Target, pilus assembly protein PilY from Pseudomonadaceae: MRIRLHLSLTALSLIFLSGLTHAATFEAVGTIDDVRLGQNLVVVEATTYALPNKTVINGTPAILQLKPGYLIGFSGAEASPHPIIESVYLYPDSVRRVEEGEQP

Starting nanobody (VHH): QWQLVESGGGLVQAGGSLRLSCTASGFTVSNFIMGWYRQTAGNEREWVALIPSSGKTNYADSVKGRFTISRDNAKNTVYLQMNSLKPEDTAVYYCTALEFRGLKFIGQYWGQGTPVTVSS

The predicted pose of the binder on its target:
Amino acid sequence: MRIRLHLSLTALSLIFLSGLTHAATFEAVGTIDDVRLGQNLVVVEATTYALPNKTVINGTPAILQLKPGYLIGFSGAEASPHPIIESVYLYPDSVRRVEEGEQP
Amino acid sequence: QWQLVESGGGLVQAGGSLRLSCTASGFTVSNFIMGWYRQTAGNEREWVALIPSSGKTNYADSVKGRFTISRDNAKNTVYLQMNSLKPEDTAVYYCTALEFRGLKFIGQYWGQGTPVTVSS
Repeated sequence: MRIRLHLSLTALSLIFLSGLTHAATFEAVGTIDDVRLGQNLVVVEATTYALPNKTVINGTPAILQLKPGYLIGFSGAEASPHPIIESVYLYPDSVRRVEEGEQP
Repeated sequence: QWQLVESGGGLVQAGGSLRLSCTASGFTVSNFIMGWYRQTAGNEREWVALIPSSGKTNYADSVKGRFTISRDNAKNTVYLQMNSLKPEDTAVYYCTALEFRGLKFIGQYWGQGTPVTVSS
């Protein structure tokens, strides 16, 4: 019975010892599926991210400027329960397409 | 001192293939969201394909299944393989690089463009 606990602790220890070089930032691109404003969450291609109000585009919280169908480039940090977006680029042609009733 | 240089554009018949190349100098392509845009006559530039540092690609719906973006880090080069070309793919194709430094958006950079004409 202790073998499972030892393997879990050993695996966690190895990941932790090497993890500082593998923590904990990400960069991605994707189309927004959903914006959950009251929860500070956004869903990008089926993955849920935290999008705090301090993350801005041109001085305004990014989450107030995003809609389903917009394409974003973004970076942030891994976290629980959701990875946290800390910087966003909104692709302007994706905005025009959604506002004109065209979807990518 | 940065530069993006596209090549591989030209005239091709519908149903044909072309491979575009974009070689970067002054920065390392694997550290950027690299991509291809295109501009048809009388229209704004539109994104076509993107490859972030993770390698998880993204495509505009109009090119999914026909175009493939890839990266060769040893050559500091990004490619766009364009198969099953249609006349509506006729455009000037631009290589782009989007920079995040750490956790901050820095800017977007553009190549000069390479024209592609698809005849029917």

The site is mostly β-strand. On the target, E27, A28 and V29 lie along one strand, L71 and G73 to S75 along another, and E86 to Y89 along a third. Target E45 and Y91 sit in loops, and D93 in a helix. The nanobody reaches this surface with all three CDRs and part of its framework. Numbering is sequential along each chain and follows no antibody scheme.

All structures and binding changes here are computed predictions, not lab measurements. Each candidate is built on, and compared with, the best design so far, which I call the reference.

The N58G change in CDR2 seems to hurt predicted binding badly. In the reference, N58 hydrogen bonds to target E45, whereas the glycine version cannot be placed on the target with confidence. Glycine removes the amide and loosens the backbone, and either could be responsible. N58 stays.

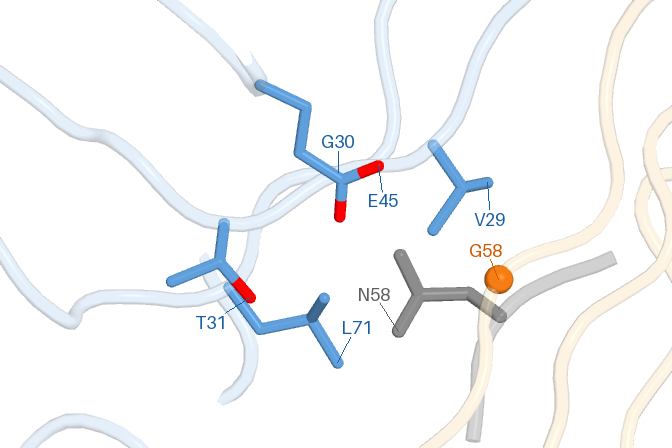
N58G near target V29, E45 and L71, with the old side chain in gray, the new residue in orange and the target in blue. The close-ups each come from a single predicted structure, whose polar contacts are dashed; the text counts only contacts that most of the models share.

The binder with K104S should, by prediction, bind about as avidly as the reference. This CDR3 lysine only grazes target S75 and S87, and serine still grazes S87. Binder L103 loses its contact with target G76 at no apparent cost. The lysine's length and charge probably contribute little, and the mutation is set aside.

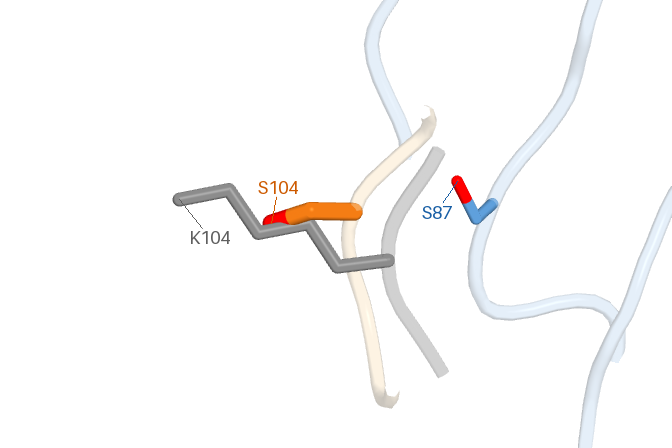
K104S beside target S87.

For predicted binding, F32H in CDR1 is beneficial. Both rings only brush target E27, so direct contacts do not explain the gain, although a polar ring may suit an acidic neighbour better. Elsewhere, binder W47 settles against target D93 and R97, binder E44 leaves target R96, and a backbone hydrogen bond to target S87 passes from binder F105 to L103. This candidate becomes the reference.

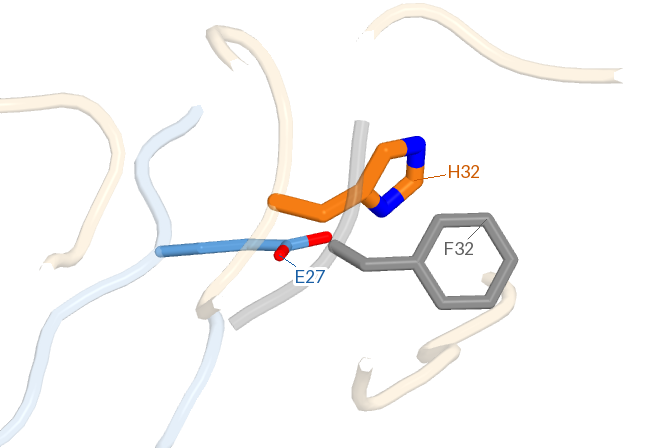
F32H beside target E27.

In terms of modelled binding, F100I is neither a gain nor a loss. The CDR3 phenylalanine spreads across target E27, G73, F74, S75, S87 and V88, while isoleucine reaches only E27. Meanwhile, binder I33 shifts from target V29 to E27, and binder S53 gains hydrogen bonds to that glutamate, which may compensate. The reference keeps F100.

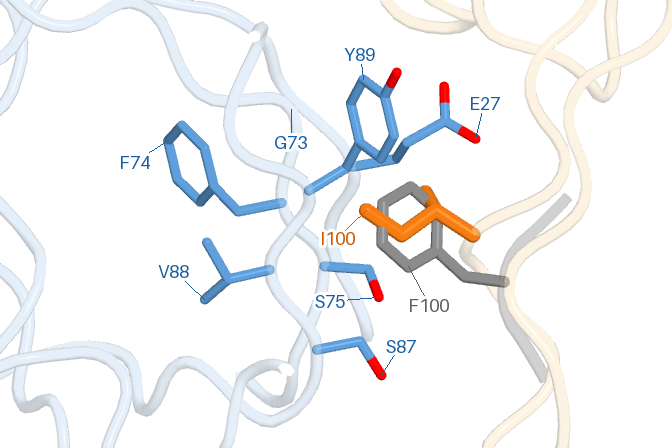
F100I with target E27, G73 to S75 and S87 to Y89.

Let's talk about F105I, also in CDR3. It is predicted to hurt binding. Phenylalanine rests against target Y89, and isoleucine touches S87 and V88 as well. Binder I33 and Y37 gain contacts too, but binder F100 lifts off target G73 and S87. Perhaps a flat ring suits the tyrosine and supports the loop better than a branched chain does. F105 is retained.

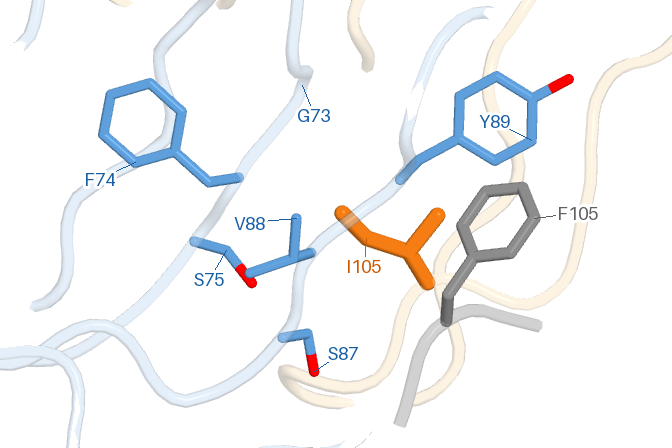
F105I with target G73 to S75 and S87 to Y89.

The N31V+G102A change seems to do nothing to predicted binding. In CDR1, position 31 skims target E27 with either side chain. In CDR3, alanine gives up the backbone hydrogen bond that G102 makes to target S87. Binder L103 also loses its bond to that serine while F105 gains one, suggesting that the loop has alternative ways to hold this strand. Neither mutation is carried forward.

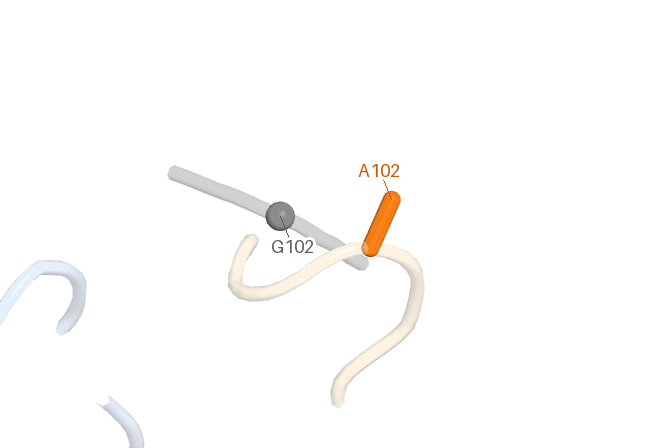
G102A, with no target residue close enough to be drawn.

The binder with S53G is expected to bind about as avidly as the reference. The CDR2 serine hydrogen bonds to the backbone of target E27, and glycine makes no lasting contact. Binder E46 and W47 also let go of target R97. These interactions appear dispensable in this background, but with nothing gained, S53 stays.

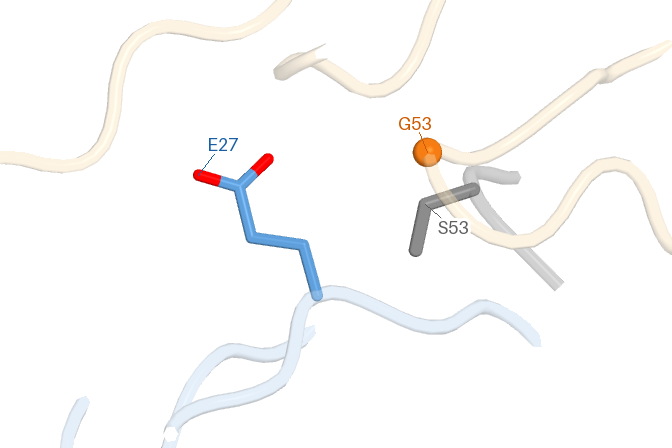
S53G beside target E27.

For computed binding, L98I in CDR3 is harmful. Both isomers lie against target Y89 and Y91, so the local contacts offer no clear explanation. Binder W47 loses its packing against target D93, while binder I33 and S53 gain contacts with target E27. Branching closer to the backbone may fit the two tyrosines less comfortably. The reference keeps leucine.

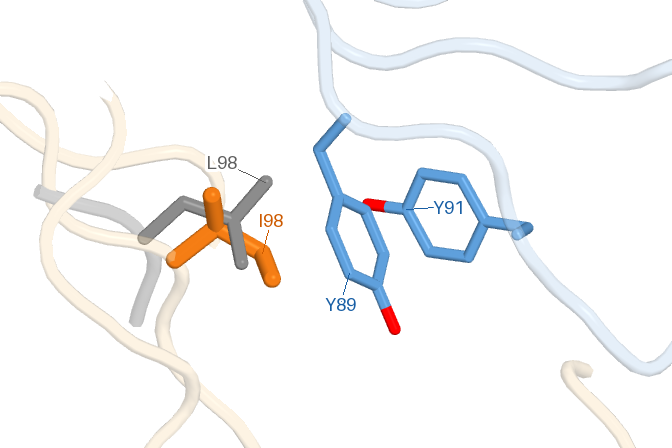
L98I against target Y89 and Y91.

In terms of predicted binding, K104S+Q108M is an improvement over the reference. Both positions are in CDR3. Position 104 keeps its backbone hydrogen bond to target S87, while position 108 trades a hydrogen bond to target Y89 for packing against it. Binder W47 loses contact with target R97.

Methionine is flexible and often sits well against aromatic rings, which could explain the gain. K104S alone was neutral, but that was before F32H, so the credit belongs to the pair. Both mutations enter the reference.

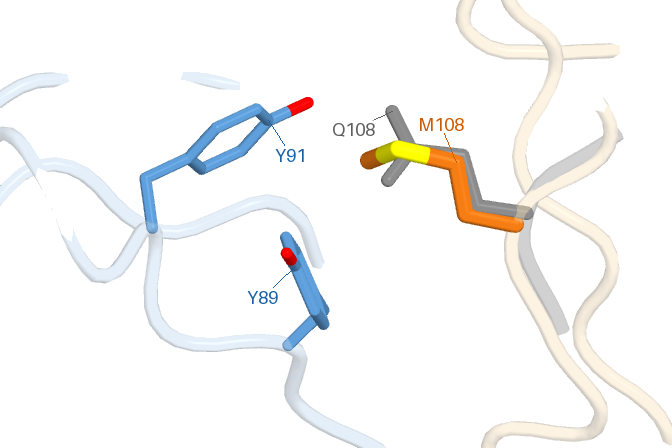
Q108M near target Y89 and Y91.

Let's talk about P52W+S53K in CDR2. The pair is predicted to hurt binding severely. In the reference, P52 nestles against target A28 and V29, and S53 hydrogen bonds to the backbone of target E27. With both replaced, no reliable bound arrangement emerges. Two large side chains probably crowd this close approach to the strand, though their effects cannot be separated. Both are dropped.

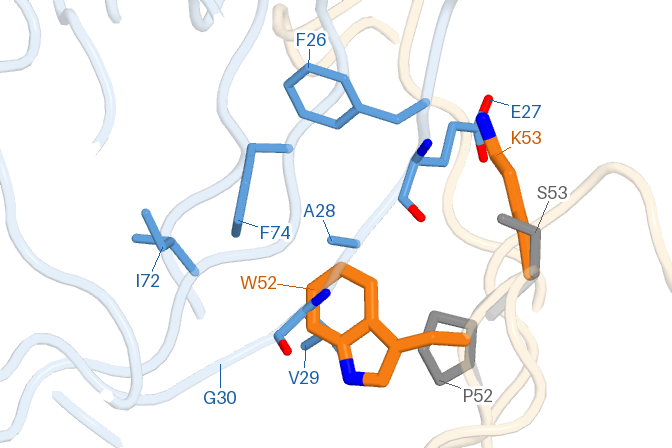
P52W+S53K laid onto the earlier design's pose, near target F26 to G30, I72 and F74.

The N31F+L103P change seems to leave predicted binding where it is. CDR1 position 31 again only skims target E27. In CDR3, L103 leans on target E86 and makes a backbone hydrogen bond to S87, whereas proline scarcely reaches either. Binder S104 loses its own bond to target S87, and binder I106 takes over from F105 against target Y89. This stretch appears able to rearrange at little cost. The reference is unchanged.

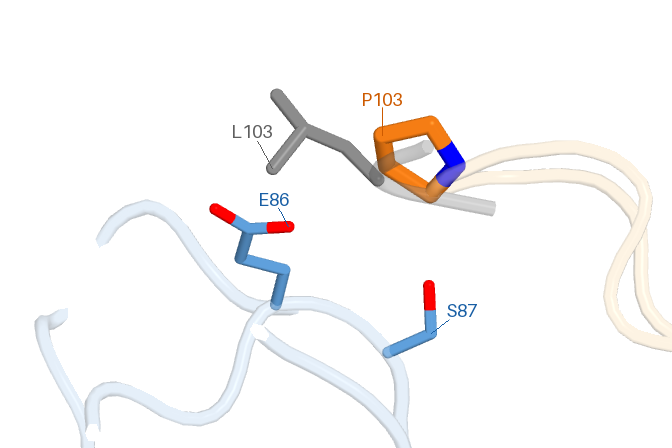
L103P beside target E86 and S87.

The binder with K56V is expected to bind less avidly than the reference. The CDR2 lysine forms a salt bridge with target E45. Valine, short and uncharged, manages only a glancing contact with target V29. The lost charge pair is the likely cause, and K56 stays.

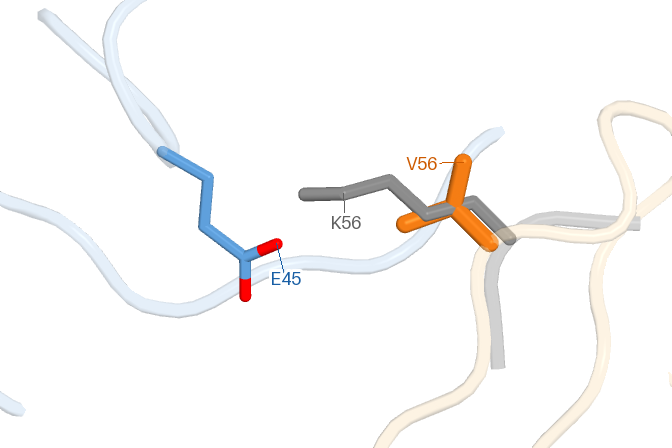
K56V near target E45.

For predicted binding, L50Y in CDR2 is very harmful. Leucine fits against a hydrophobic patch formed by target V29, L71 and Y91, while the tyrosine version yields no trustworthy complex. The space is probably too tight for a longer, rigid ring, or unsuited to burying its hydroxyl. L50 is retained.

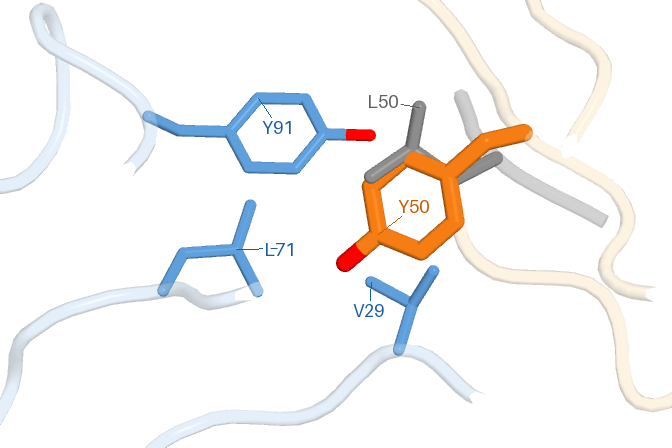
L50Y among target V29, L71 and Y91.

In terms of modelled binding, F100Y is level with the reference. Tyrosine touches and hydrogen bonds to target E27, but gives up the phenylalanine's contacts with target G73 to S75, S87 and V88. Binder I33, Y37 and S53 gain interactions as L103 and S104 lose some. As with isoleucine at this CDR3 position, gains and losses may cancel. F100 stays.

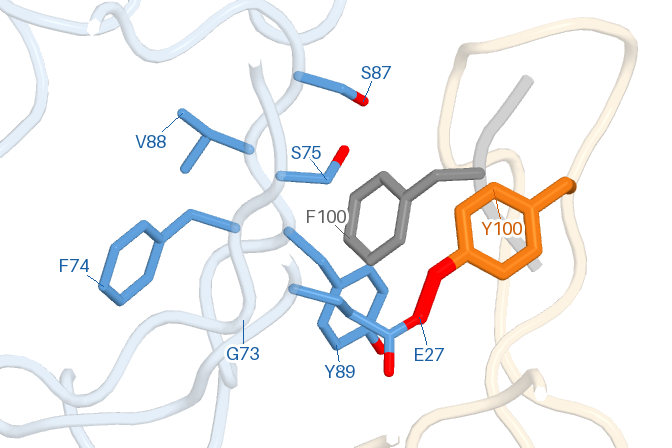
F100Y with target E27, G73 to S75 and S87 to Y89.

Let's talk about L98W. It is predicted to hurt binding greatly. Leucine lies against target Y89 and Y91, and with tryptophan the binder has no dependable placement. The indole is probably too large for this spot at the base of CDR3. Together with L98I, this suggests that both size and shape matter here, and L98 remains.

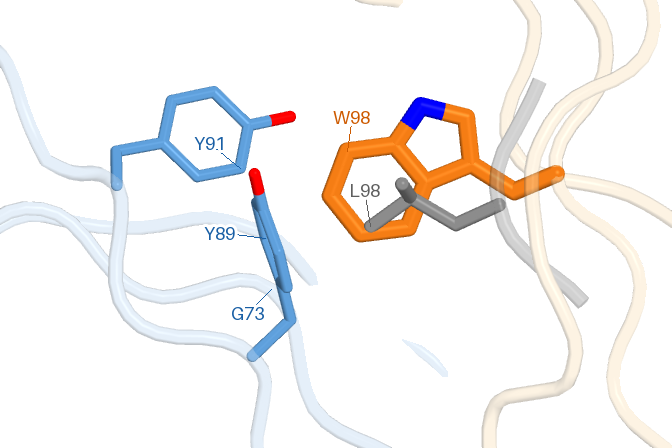
L98W near target G73, Y89 and Y91.

The H32F change, which restores the starting CDR1 residue, seems to hurt predicted binding. Either ring makes only marginal contact with target E27. Binder F100 loses its packing against that glutamate, while binder I33 and S53 gain contacts with it. The mechanism remains unclear, but histidine now outranks phenylalanine in two backgrounds and is kept.

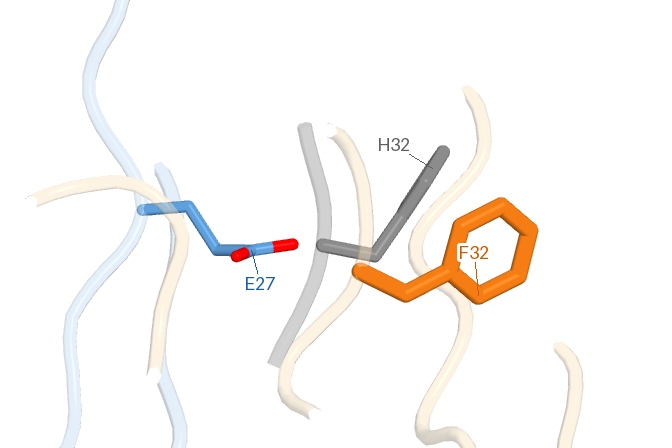
H32F beside target E27.

The binder with P52A is expected to bind more avidly than the reference. Proline touches target A28 and V29, and alanine only A28. However, binder H32 now hydrogen bonds to target E27, and both H32 and I33 press against it. Binder L103 and S104 lose their backbone bonds to target S87. A smaller, less constrained CDR2 residue may let CDR1 seat closer to the glutamate. This candidate becomes the reference.

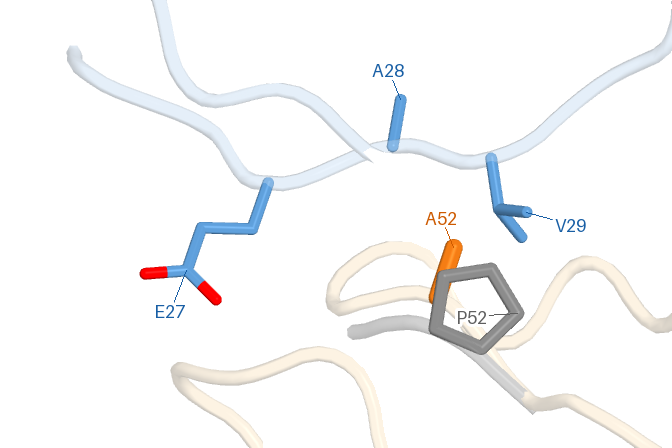
P52A along target E27, A28 and V29.

For computed binding, K56F is very harmful. In this reference, the lysine lies along target E45, forms a salt bridge with it and hydrogen bonds to the backbone of target V29. Phenylalanine touches both residues but can make neither polar interaction. Binder H32 and I33 also lose their hydrogen bonds to target E27, and new contacts from binder Y37, L50 and L103 do not make up the difference. As with valine, the missing amino group is the likely problem. K56 stays.

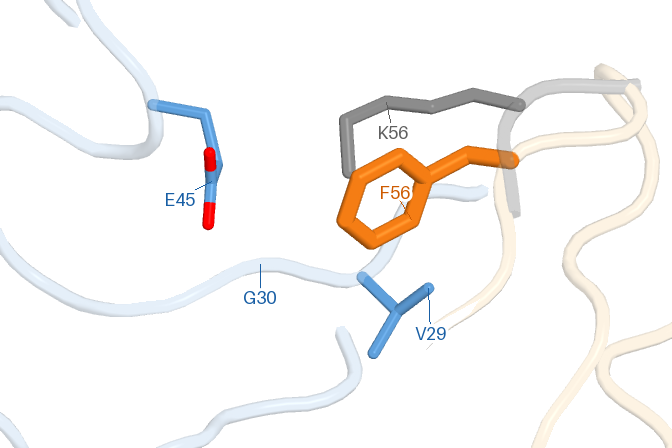
K56F near target V29, G30 and E45.

The best design overall carries F32H+P52A+K104S+Q108M. It has a confidently modelled interface and is predicted to bind far better than the start.

Final sequence: QWQLVESGGGLVQAGGSLRLSCTASGFTVSNHIMGWYRQTAGNEREWVALIASSGKTNYADSVKGRFTISRDNAKNTVYLQMNSLKPEDTAVYYCTALEFRGLSFIGMYWGQGTPVTVSS

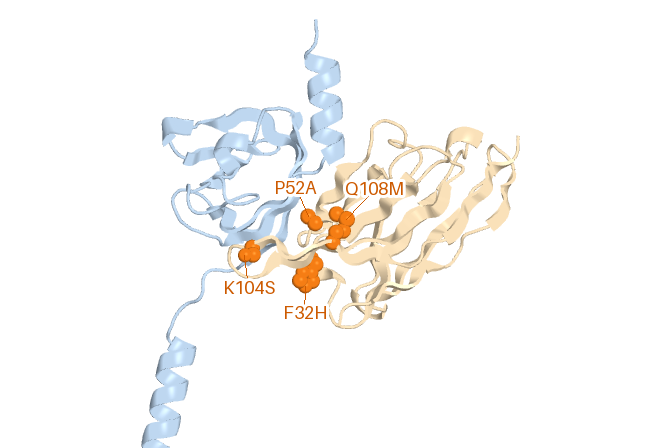
The whole final complex, with the target in pale blue, the binder in pale orange and the side chains that differ from the start as orange spheres.

So what does this target want? At its acidic residues, the predictions favor polar partners. Target E45 takes a long, positive side chain at binder position 56 and an amide at 58. Target E27 is surrounded by binder H32, I33, S53 and F100, with histidine preferred to phenylalanine at 32 and a small alanine preferred to proline at nearby 52.

On the hydrophobic surface, the predictions favor a close fit: binder L50 against target V29 and Y91, and binder L98, F105 and M108 around target Y89, with the methionine tested only alongside S104. Framework Y37 and W47 cover target Y91 and L71, though neither is varied here. Binder positions 31, 53, 100 and 102 to 104 each tolerate at least one substitution, so even a broad contact like that of F100 need not be essential.

The predictions argue against hydrophobic replacements for binder K56, glycine at 58, large aromatics at 50 or 98, isoleucine at 98 or 105, and added bulk at 52 and 53 together.